The starting design is a 75-residue minibinder modelled against the sulfurtransferase complex subunit TusB from Candidatus Lokiarchaeota archaeon.

Target sequence: MNEKNTIVYLYGFSTRRDDLLESLIKILNEQIQQKVNTSIILIQDGVIGTSQKSKIPLALEKLIKLPITIYAIIPDMQARGIDSIDLRNNIKAIDYEDLVDILVASPKIVSWV

Starting binder sequence: MLTDEELKILREAYRKYIRWLTPGMFEYLEDNPEGEFVFEALDESDYVVRVIAEFLTDGAFSWTMIVEPADELLQ

Modelled complex:
Amino acid sequence: MNEKNTIVYLYGFSTRRDDLLESLIKILNEQIQQKVNTSIILIQDGVIGTSQKSKIPLALEKLIKLPITIYAIIPDMQARGIDSIDLRNNIKAIDYEDLVDILVASPKIVSWV
Amino acid sequence: MLTDEELKILREAYRKYIRWLTPGMFEYLEDNPEGEFVFEALDESDYVVRVIAEFLTDGAFSWTMIVEPADELLQ
Repeated sequence: MNEKNTIVYLYGFSTRRDDLLESLIKILNEQIQQKVNTSIILIQDGVIGTSQKSKIPLALEKLIKLPITIYAIIPDMQARGIDSIDLRNNIKAIDYEDLVDILVASPKIVSWV
Repeated sequence: MLTDEELKILREAYRKYIRWLTPGMFEYLEDNPEGEFVFEALDESDYVVRVIAEFLTDGAFSWTMIVEPADELLQ
């Protein structure tokens, strides 16, 4: 396993902008094919739609089906009325300390904000 | 591999700077897409924190934050 191929994406645009998130999904699919260890952290408006109680944006539905680790940042969820207990099963809620831990451990960070 | 001190400084830098650096990196790279954004912070530590970012495509950039021993500033 090549652990040196690790990329963390920060995604802060609204998940209701399907065209933008689908562009990222195309890149993620290529990286999965190349066995890059890839994760994504949904921040800001990127947390929209992560609640099981809301209608899921089409591109977000595609994202959560990918074989990658998906996080959502709790403070941004709270600011938008999203409770961590309602989070979709494939998305992990994290706080700011978890975010820092992930970023410190990541050799490359790509921001879509 | 970072030392325990370097790791502590890096964590503090992420806590302190991450939320305002992202707009600054985007704004600079939008106007200078072939350039490299560099941010340095030298507080009361023996280390400097550097952020290096480069443009990838519309709306996206790659970046890393590193910790280096301060040059001879305190000597």

The binder holds on with a helix and a strand. Its first helix lays Leu10, Arg11 and Tyr14 over a hydrophobic patch formed by target Val100, Leu103 and Val104. Binder Arg11 and Arg15 form salt bridges with target Asp101 and Glu97, respectively, while binder Arg19 hydrogen-bonds to target Tyr96. In the binder's third strand, Phe61 and Trp63 pair backbone to backbone with target Ser111 and Ile109. All structures and outcomes here are computed predictions, plausible but untested by experiment.

The variant p.Leu10Phe + p.Ser62Thr scores far below the starting design. Binder Leu10 originally rests on target Val104, and Ser62 on target Lys108. The variant cannot be placed reliably, so there are no new contacts to show which mutation is responsible.

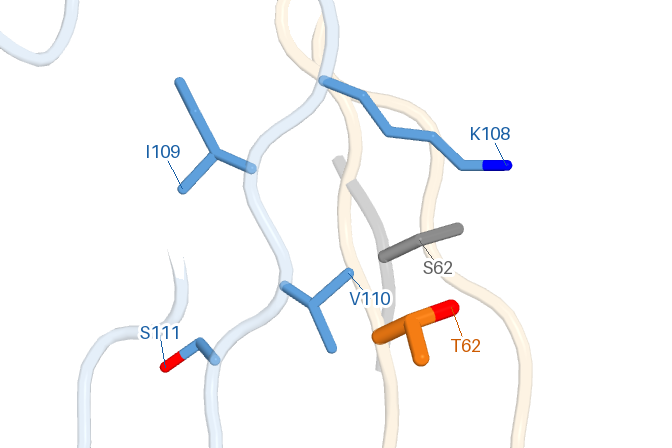
The p.Ser62Thr site, with the old side chain in gray, the new one in orange, and target Lys108, Ile109, Val110 and Ser111 in blue. Only one of the repeated predictions is pictured each time, with dashes for its possible hydrogen bonds; the text follows the consensus of the predictions, so the two can differ.

With p.Tyr14Ile + p.Gly59Tyr, computed binding is essentially unchanged. Isoleucine keeps the contacts with target Val100, Leu103 and Val104. The new loop tyrosine reaches target Phe13, Leu20 and Trp112 and forms a backbone hydrogen bond with Val113. The added contacts bring no net gain, and the starting design remains the running best.

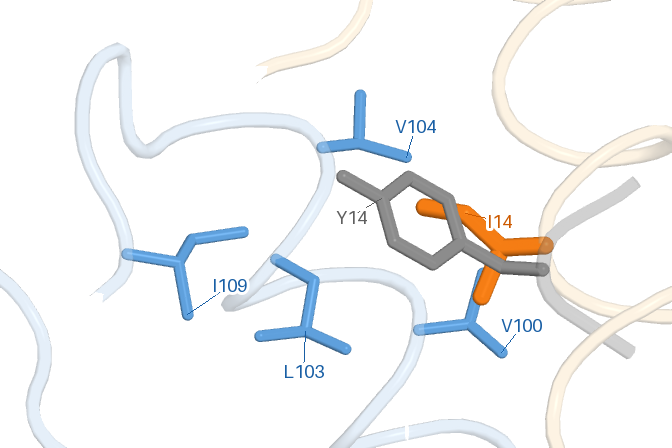
The p.Tyr14Ile site beside target Val100, Leu103, Val104 and Ile109.

The calculation disfavors p.Leu7His + p.Trp63Tyr. Binder Leu7 only grazes target Val104, whereas Trp63 lies against target Ile109 and hydrogen-bonds to Ser111. Both replacements are more polar, but without a dependable pose the cause stays open.

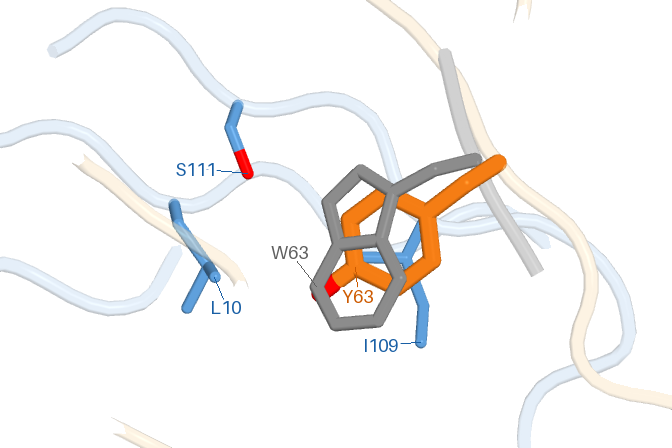
The p.Trp63Tyr site with target Leu10, Ile109 and Ser111.

With p.Met1Ser + p.Trp63Phe, computed binding goes up, and both mutations enter the running best. Binder position 1 makes no lasting target contact, which points to Phe63 as the likelier cause. It keeps the backbone pairing and packing with target Ile109, but its ring cannot hydrogen-bond to Ser111. Binder Tyr17 now bonds to that serine, and Ile18 gains contact with target Leu103, although Tyr14 leaves target Val100. The smaller ring may let the helix settle differently beside the strand.

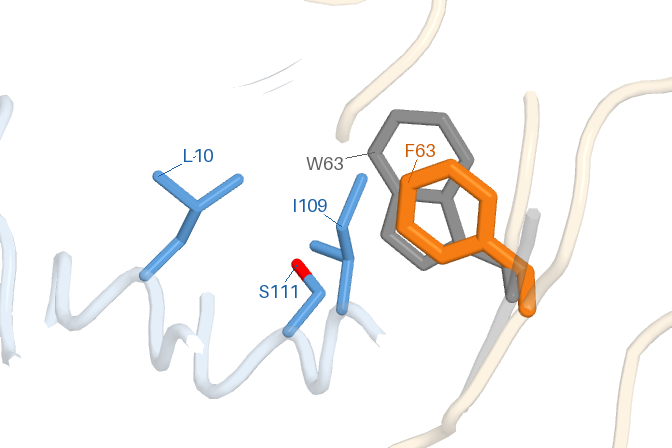
The p.Trp63Phe site with target Leu10, Ile109 and Ser111.

Next, p.Leu10Lys + p.Ser62Glu scores below the running best. Binder Glu62 gains a salt bridge to target Lys108 and contact with Val110. However, binder Lys10 hardly reaches target Val104, and the bond from Tyr17 to target Ser111 disappears. Trading a hydrophobic contact for a charged side chain plausibly costs more than the salt bridge returns.

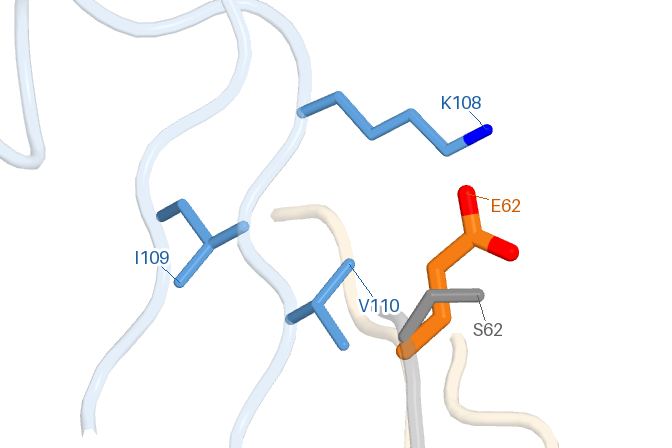
The p.Ser62Glu site alongside target Lys108, Ile109 and Val110.

Computed binding goes down with p.Arg11Asn + p.Gly59Asn. In the running best, binder Arg11 bridges to both target Glu97 and Asp101. The short, neutral asparagine retains only the contact with target Val100. Binder Asn59 picks up target Phe13 and Leu20, apparently too little to offset the lost charge pairing.

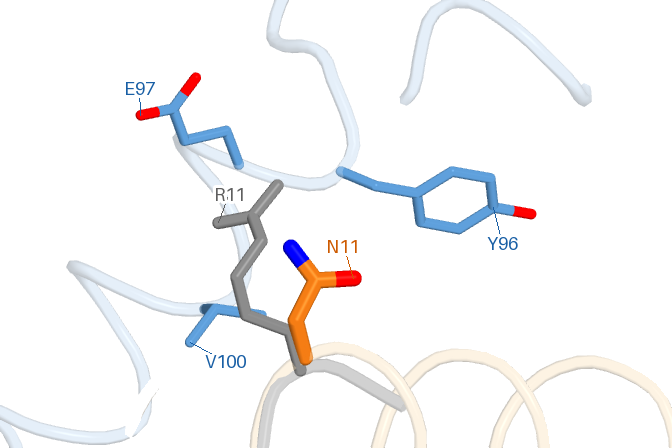
The p.Arg11Asn site near target Tyr96, Glu97 and Val100, with the old binder superimposed on the new pose.

The pair p.Leu10Lys + p.Arg15Lys is strongly disfavored by the calculation. It alters the binder's contacts with target Val104 and Glu97, and no reliable pose emerges. Lysine preserves the charge at position 15, so the loss of hydrophobic Leu10 is the more natural suspect, though the effects are not separated.

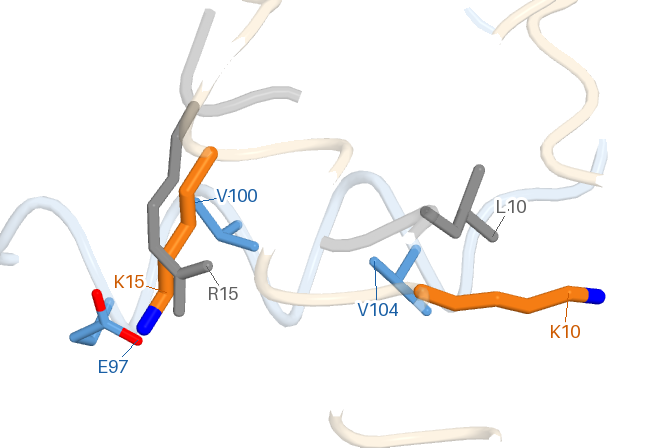
The p.Leu10Lys + p.Arg15Lys sites, overlaid on the earlier design's pose, near target Glu97, Val100 and Val104.

The variant p.Ile18Phe + p.Ala60Tyr scores below the running best. Binder Phe18 touches target Tyr96, Leu99 and Leu103, just as isoleucine does, while Tyr60 extends beyond target Trp112 to Phe13 and Leu20. Binder Tyr17 loses its bond to target Ser111, suggesting that the extra bulk disturbs the neighboring fit.

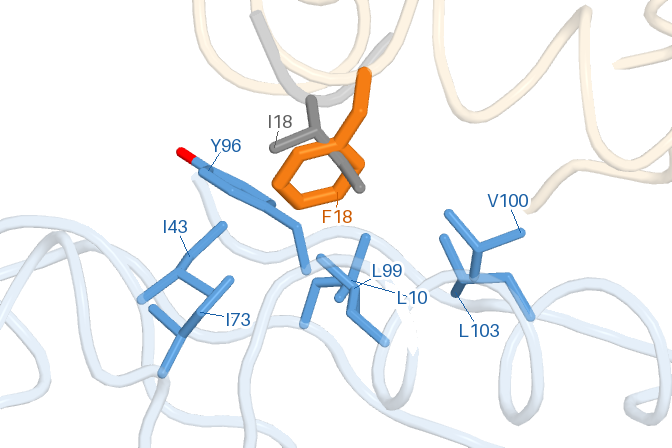
The p.Ile18Phe site among target residues including Tyr96, Leu99, Val100 and Leu103.

For p.Arg11Met + p.Ser62Leu, computed binding goes down sharply, and the model finds no trustworthy placement. Methionine resembles the hydrocarbon stem of binder Arg11 but cannot form its salt bridges to target Glu97 and Asp101. Leucine, replacing a serine that only brushes the target strand, may also contribute.

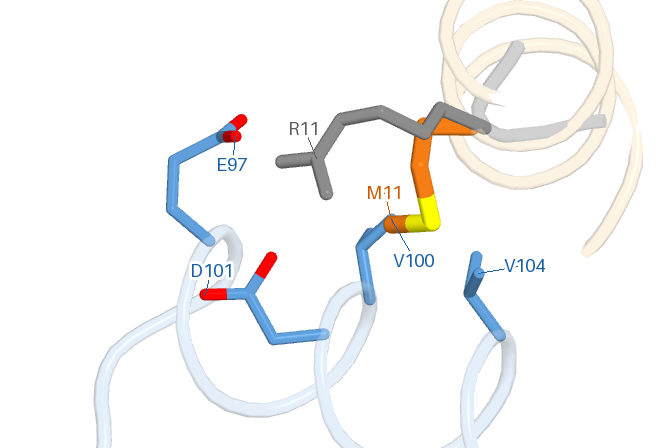
The p.Arg11Met site, overlaid on the earlier design's pose, with target Glu97, Val100, Asp101 and Val104.

The combination p.Leu10Ile + p.Ala60Ser scores far below the running best. Binder Leu10 and Ala60 normally sit against target Val104 and Trp112, respectively. Isoleucine branches closer to the backbone and serine adds a hydroxyl, so either might spoil a close nonpolar fit, but the pose is too uncertain to tell.

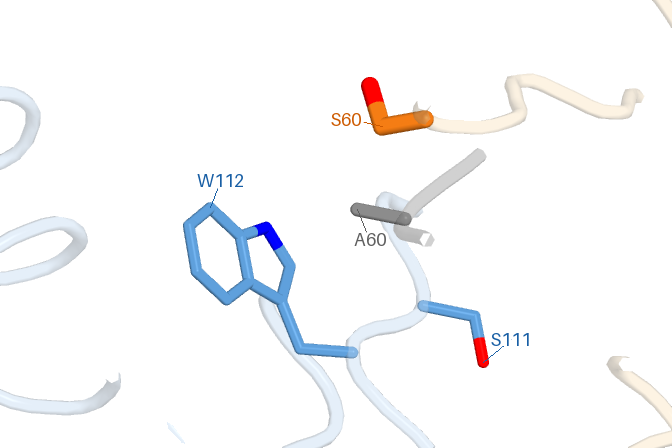
The p.Ala60Ser site, overlaid on the earlier design's pose, beside target Ser111 and Trp112.

The calculation disfavors p.Arg11Lys + p.Tyr14Ile. Binder Arg11 pairs with the target's acidic residues, and Tyr14 now covers target Leu103, Val104 and Ile109; the variant has no dependable pose for comparison. Positive charge alone may be insufficient at position 11, or Ile14 may carry a cost that Tyr59 masked earlier.

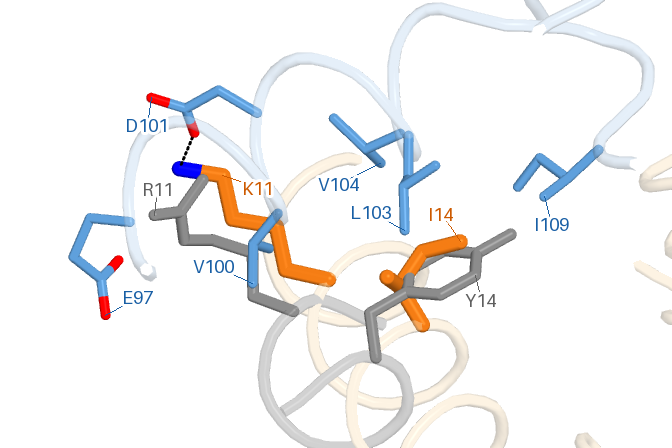
The p.Arg11Lys + p.Tyr14Ile sites with target Glu97, Val100, Asp101, Leu103, Val104 and Ile109.

The variant p.Tyr28Glu + p.Gly59His scores above the running best and replaces it. Neither residue at binder position 28 steadily contacts the target. Gly59 only skims target Ser111 and Val113, whereas histidine sets its ring against target Phe13, Leu20 and Trp112. Covering this largely aromatic patch is the likely benefit, although His59 is not tested alone.

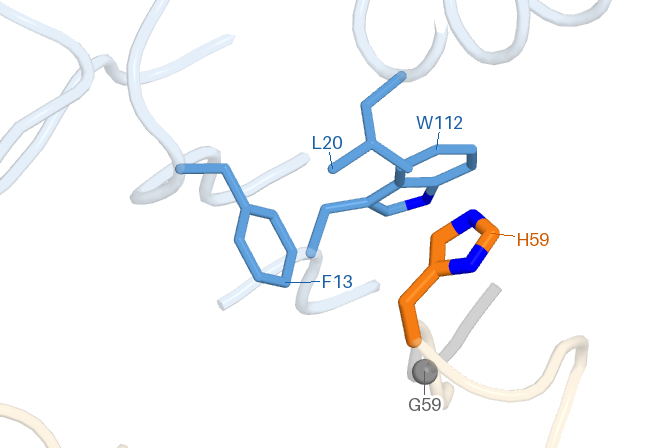
The p.Gly59His site with target Phe13, Leu20 and Trp112.

With p.Arg11Asn + p.Ser62Asn, computed binding goes down steeply. No reliable pose is available, but neutral Asn11 cannot keep the binder's salt bridges to target Glu97 and Asp101. That fits the earlier losses on replacing Arg11, while the role of Asn62 remains unclear.

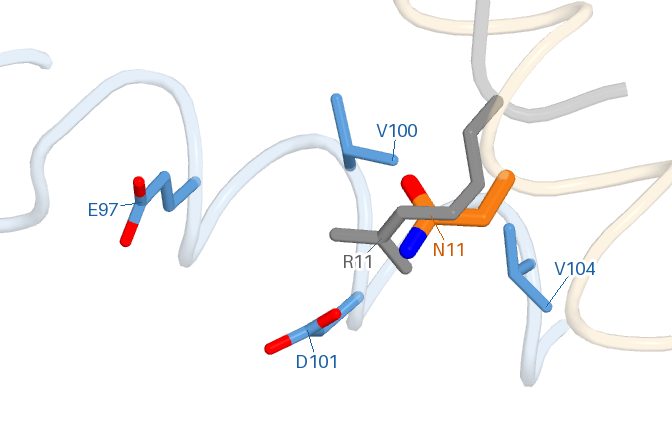
The p.Arg11Asn site near target Glu97, Val100, Asp101 and Val104.

The pair p.Leu2Met + p.Ser62Glu scores about level with the running best and is not carried forward. Binder position 2 has no stable target contact either way. Glu62 again bridges to target Lys108 and touches Val110, while binder Ile18 loses contact with target Leu103. An added salt bridge need not help, perhaps because both charges must give up some water to form it.

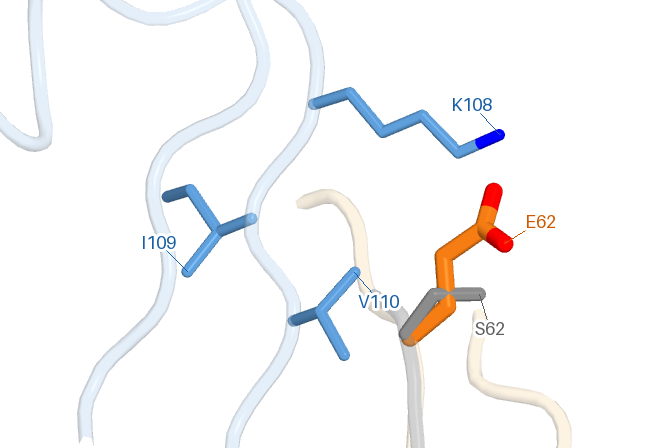
The p.Ser62Glu site beside target Lys108, Ile109 and Val110.

The calculation disfavors p.Ser62Trp + p.Phe63Trp. Binder Trp62 leans on target Lys108, and the restored Trp63 regains its hydrogen bond to target Ser111 as binder Tyr17 loses its own. This reverses the earlier exchange and supports the idea that Tyr17 is the preferable partner for that serine, though Trp62 may share the cost.

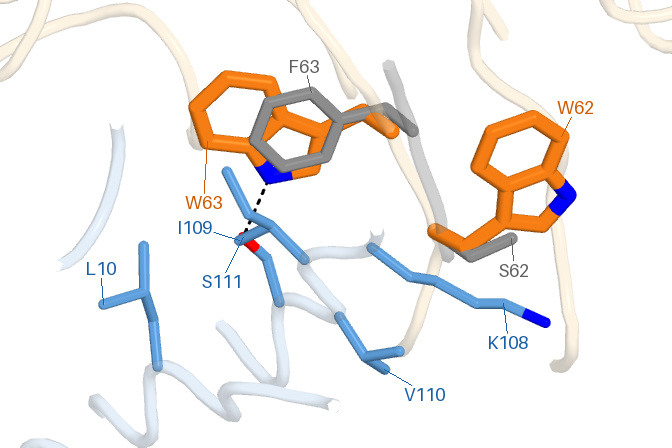
The p.Ser62Trp + p.Phe63Trp sites with target Leu10, Lys108, Ile109, Val110 and Ser111.

Computed binding goes far down with p.Tyr14Gln + p.Tyr17His. Binder Tyr14 normally covers target Leu103, Val104 and Ile109, while Tyr17 touches the target's Leu10 and bonds to its Ser111. Smaller, more polar side chains probably serve this surface poorly, but the variant cannot be positioned with confidence.

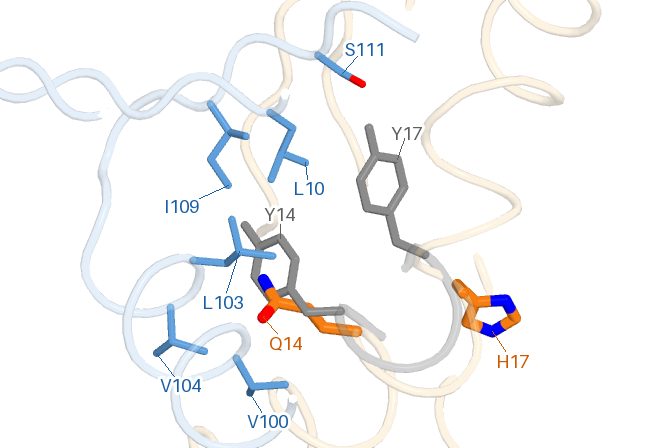
The p.Tyr14Gln + p.Tyr17His sites with target Leu10, Val100, Leu103, Val104, Ile109 and Ser111.

The variant p.Pro23Gly + p.Ser62Glu is favored by the calculation and becomes the running best. Binder Glu62 rests against target Lys108, this time without a salt bridge. Position 23 has no steady target contact, but its neighbors rearrange: binder Leu21 gains a backbone hydrogen bond to target Gln44 and contact with Val113, while binder Thr22 shifts from target Val113 to Tyr96. Since Glu62 brings no net gain in earlier pairings, a reasonable inference is that replacing rigid proline with flexible glycine lets the helix end fit more closely.

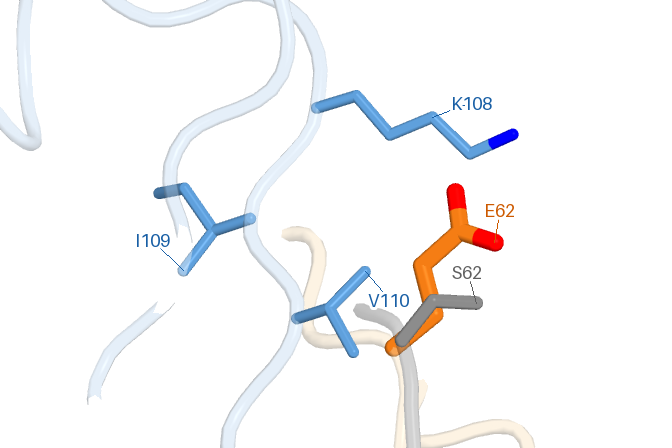
The p.Ser62Glu site with target Lys108, Ile109 and Val110.

The combination p.Ile18Phe + p.His59Trp scores below the running best. Binder Trp59 covers the same target residues as histidine, while Phe18 adds target Leu10 and Ile43 but leaves Val100. Despite a new salt bridge from binder Arg19 to target Asp76, Tyr17 loses its bond to target Ser111, and Leu21 lets go of target Gln44 and Val113. Both Phe18 variants thus lose the Tyr17 bond, which suggests crowding by the larger ring.

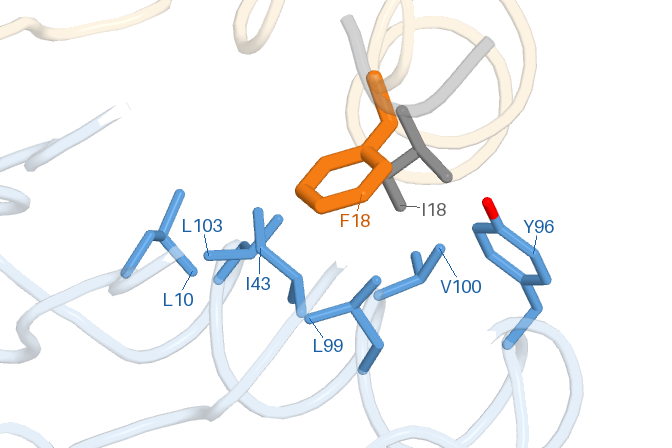
The p.Ile18Phe site among target Leu10, Ile43, Tyr96, Leu99, Val100 and Leu103.

For p.Leu10Lys + p.Thr22Leu, computed binding goes down greatly. The mutations replace the binder residues resting on target Val104 and Tyr96, and no credible pose results. The drop agrees with the other Lys10 variants, although a cost from Leu22 cannot be excluded.

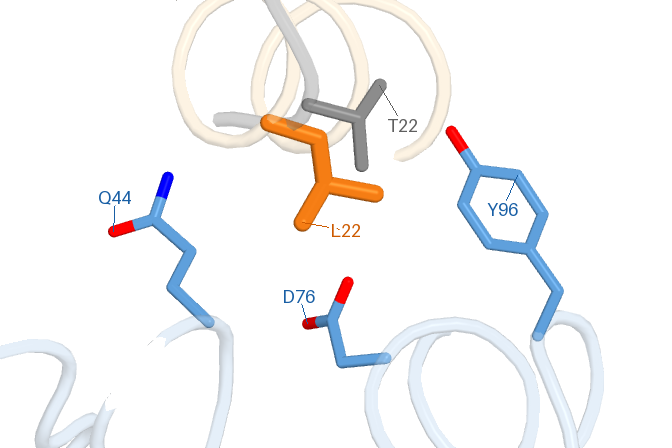
The p.Thr22Leu site near target Gln44, Asp76 and Tyr96.

The overall best design carries p.Met1Ser + p.Pro23Gly + p.Tyr28Glu + p.Gly59His + p.Ser62Glu + p.Trp63Phe. It scores far above the starting design, and its interface is predicted with confidence.

Final binder sequence: SLTDEELKILREAYRKYIRWLTGGMFEELEDNPEGEFVFEALDESDYVVRVIAEFLTDHAFEFTMIVEPADELLQ

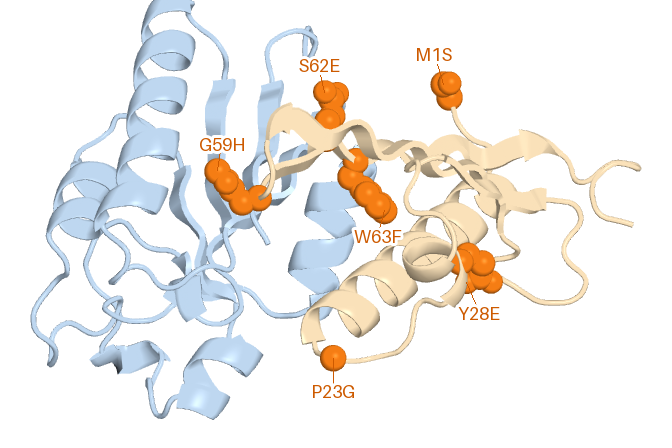
The final complex, with the target in pale blue, the binder in pale orange, and side chains that differ from the start as orange spheres.

Against this target, the predictions favor a binder helix with a hydrophobic face and a positively charged edge. Binder Leu10, Tyr14 and Ile18 cover the surface around target Leu99, Val100, Leu103 and Val104, while Arg11 and Arg15 meet the acidic patch of target Glu97 and Asp101. They also favor a tyrosine at binder position 17 that bonds to target Ser111, and probably a flexible residue at 23 that lets Leu21 reach target Gln44.

Along the target's strand, the favored design pairs its backbone through Phe61 and Phe63, with Leu56 on target Val110 and a small Ala60 on target Trp112. A modest ring at binder position 59, here histidine, covers target Phe13, Leu20 and Trp112. Glutamate is accepted at position 62, without clear evidence of a benefit of its own.

Because the mutations come in pairs, the cautions rest on recurring patterns. The predictions argue against replacing binder Leu10 or Arg11, even with similar residues, against enlarging Ile18 or Phe63, and against adding contacts at the expense of the hydrogen bond between binder Tyr17 and target Ser111.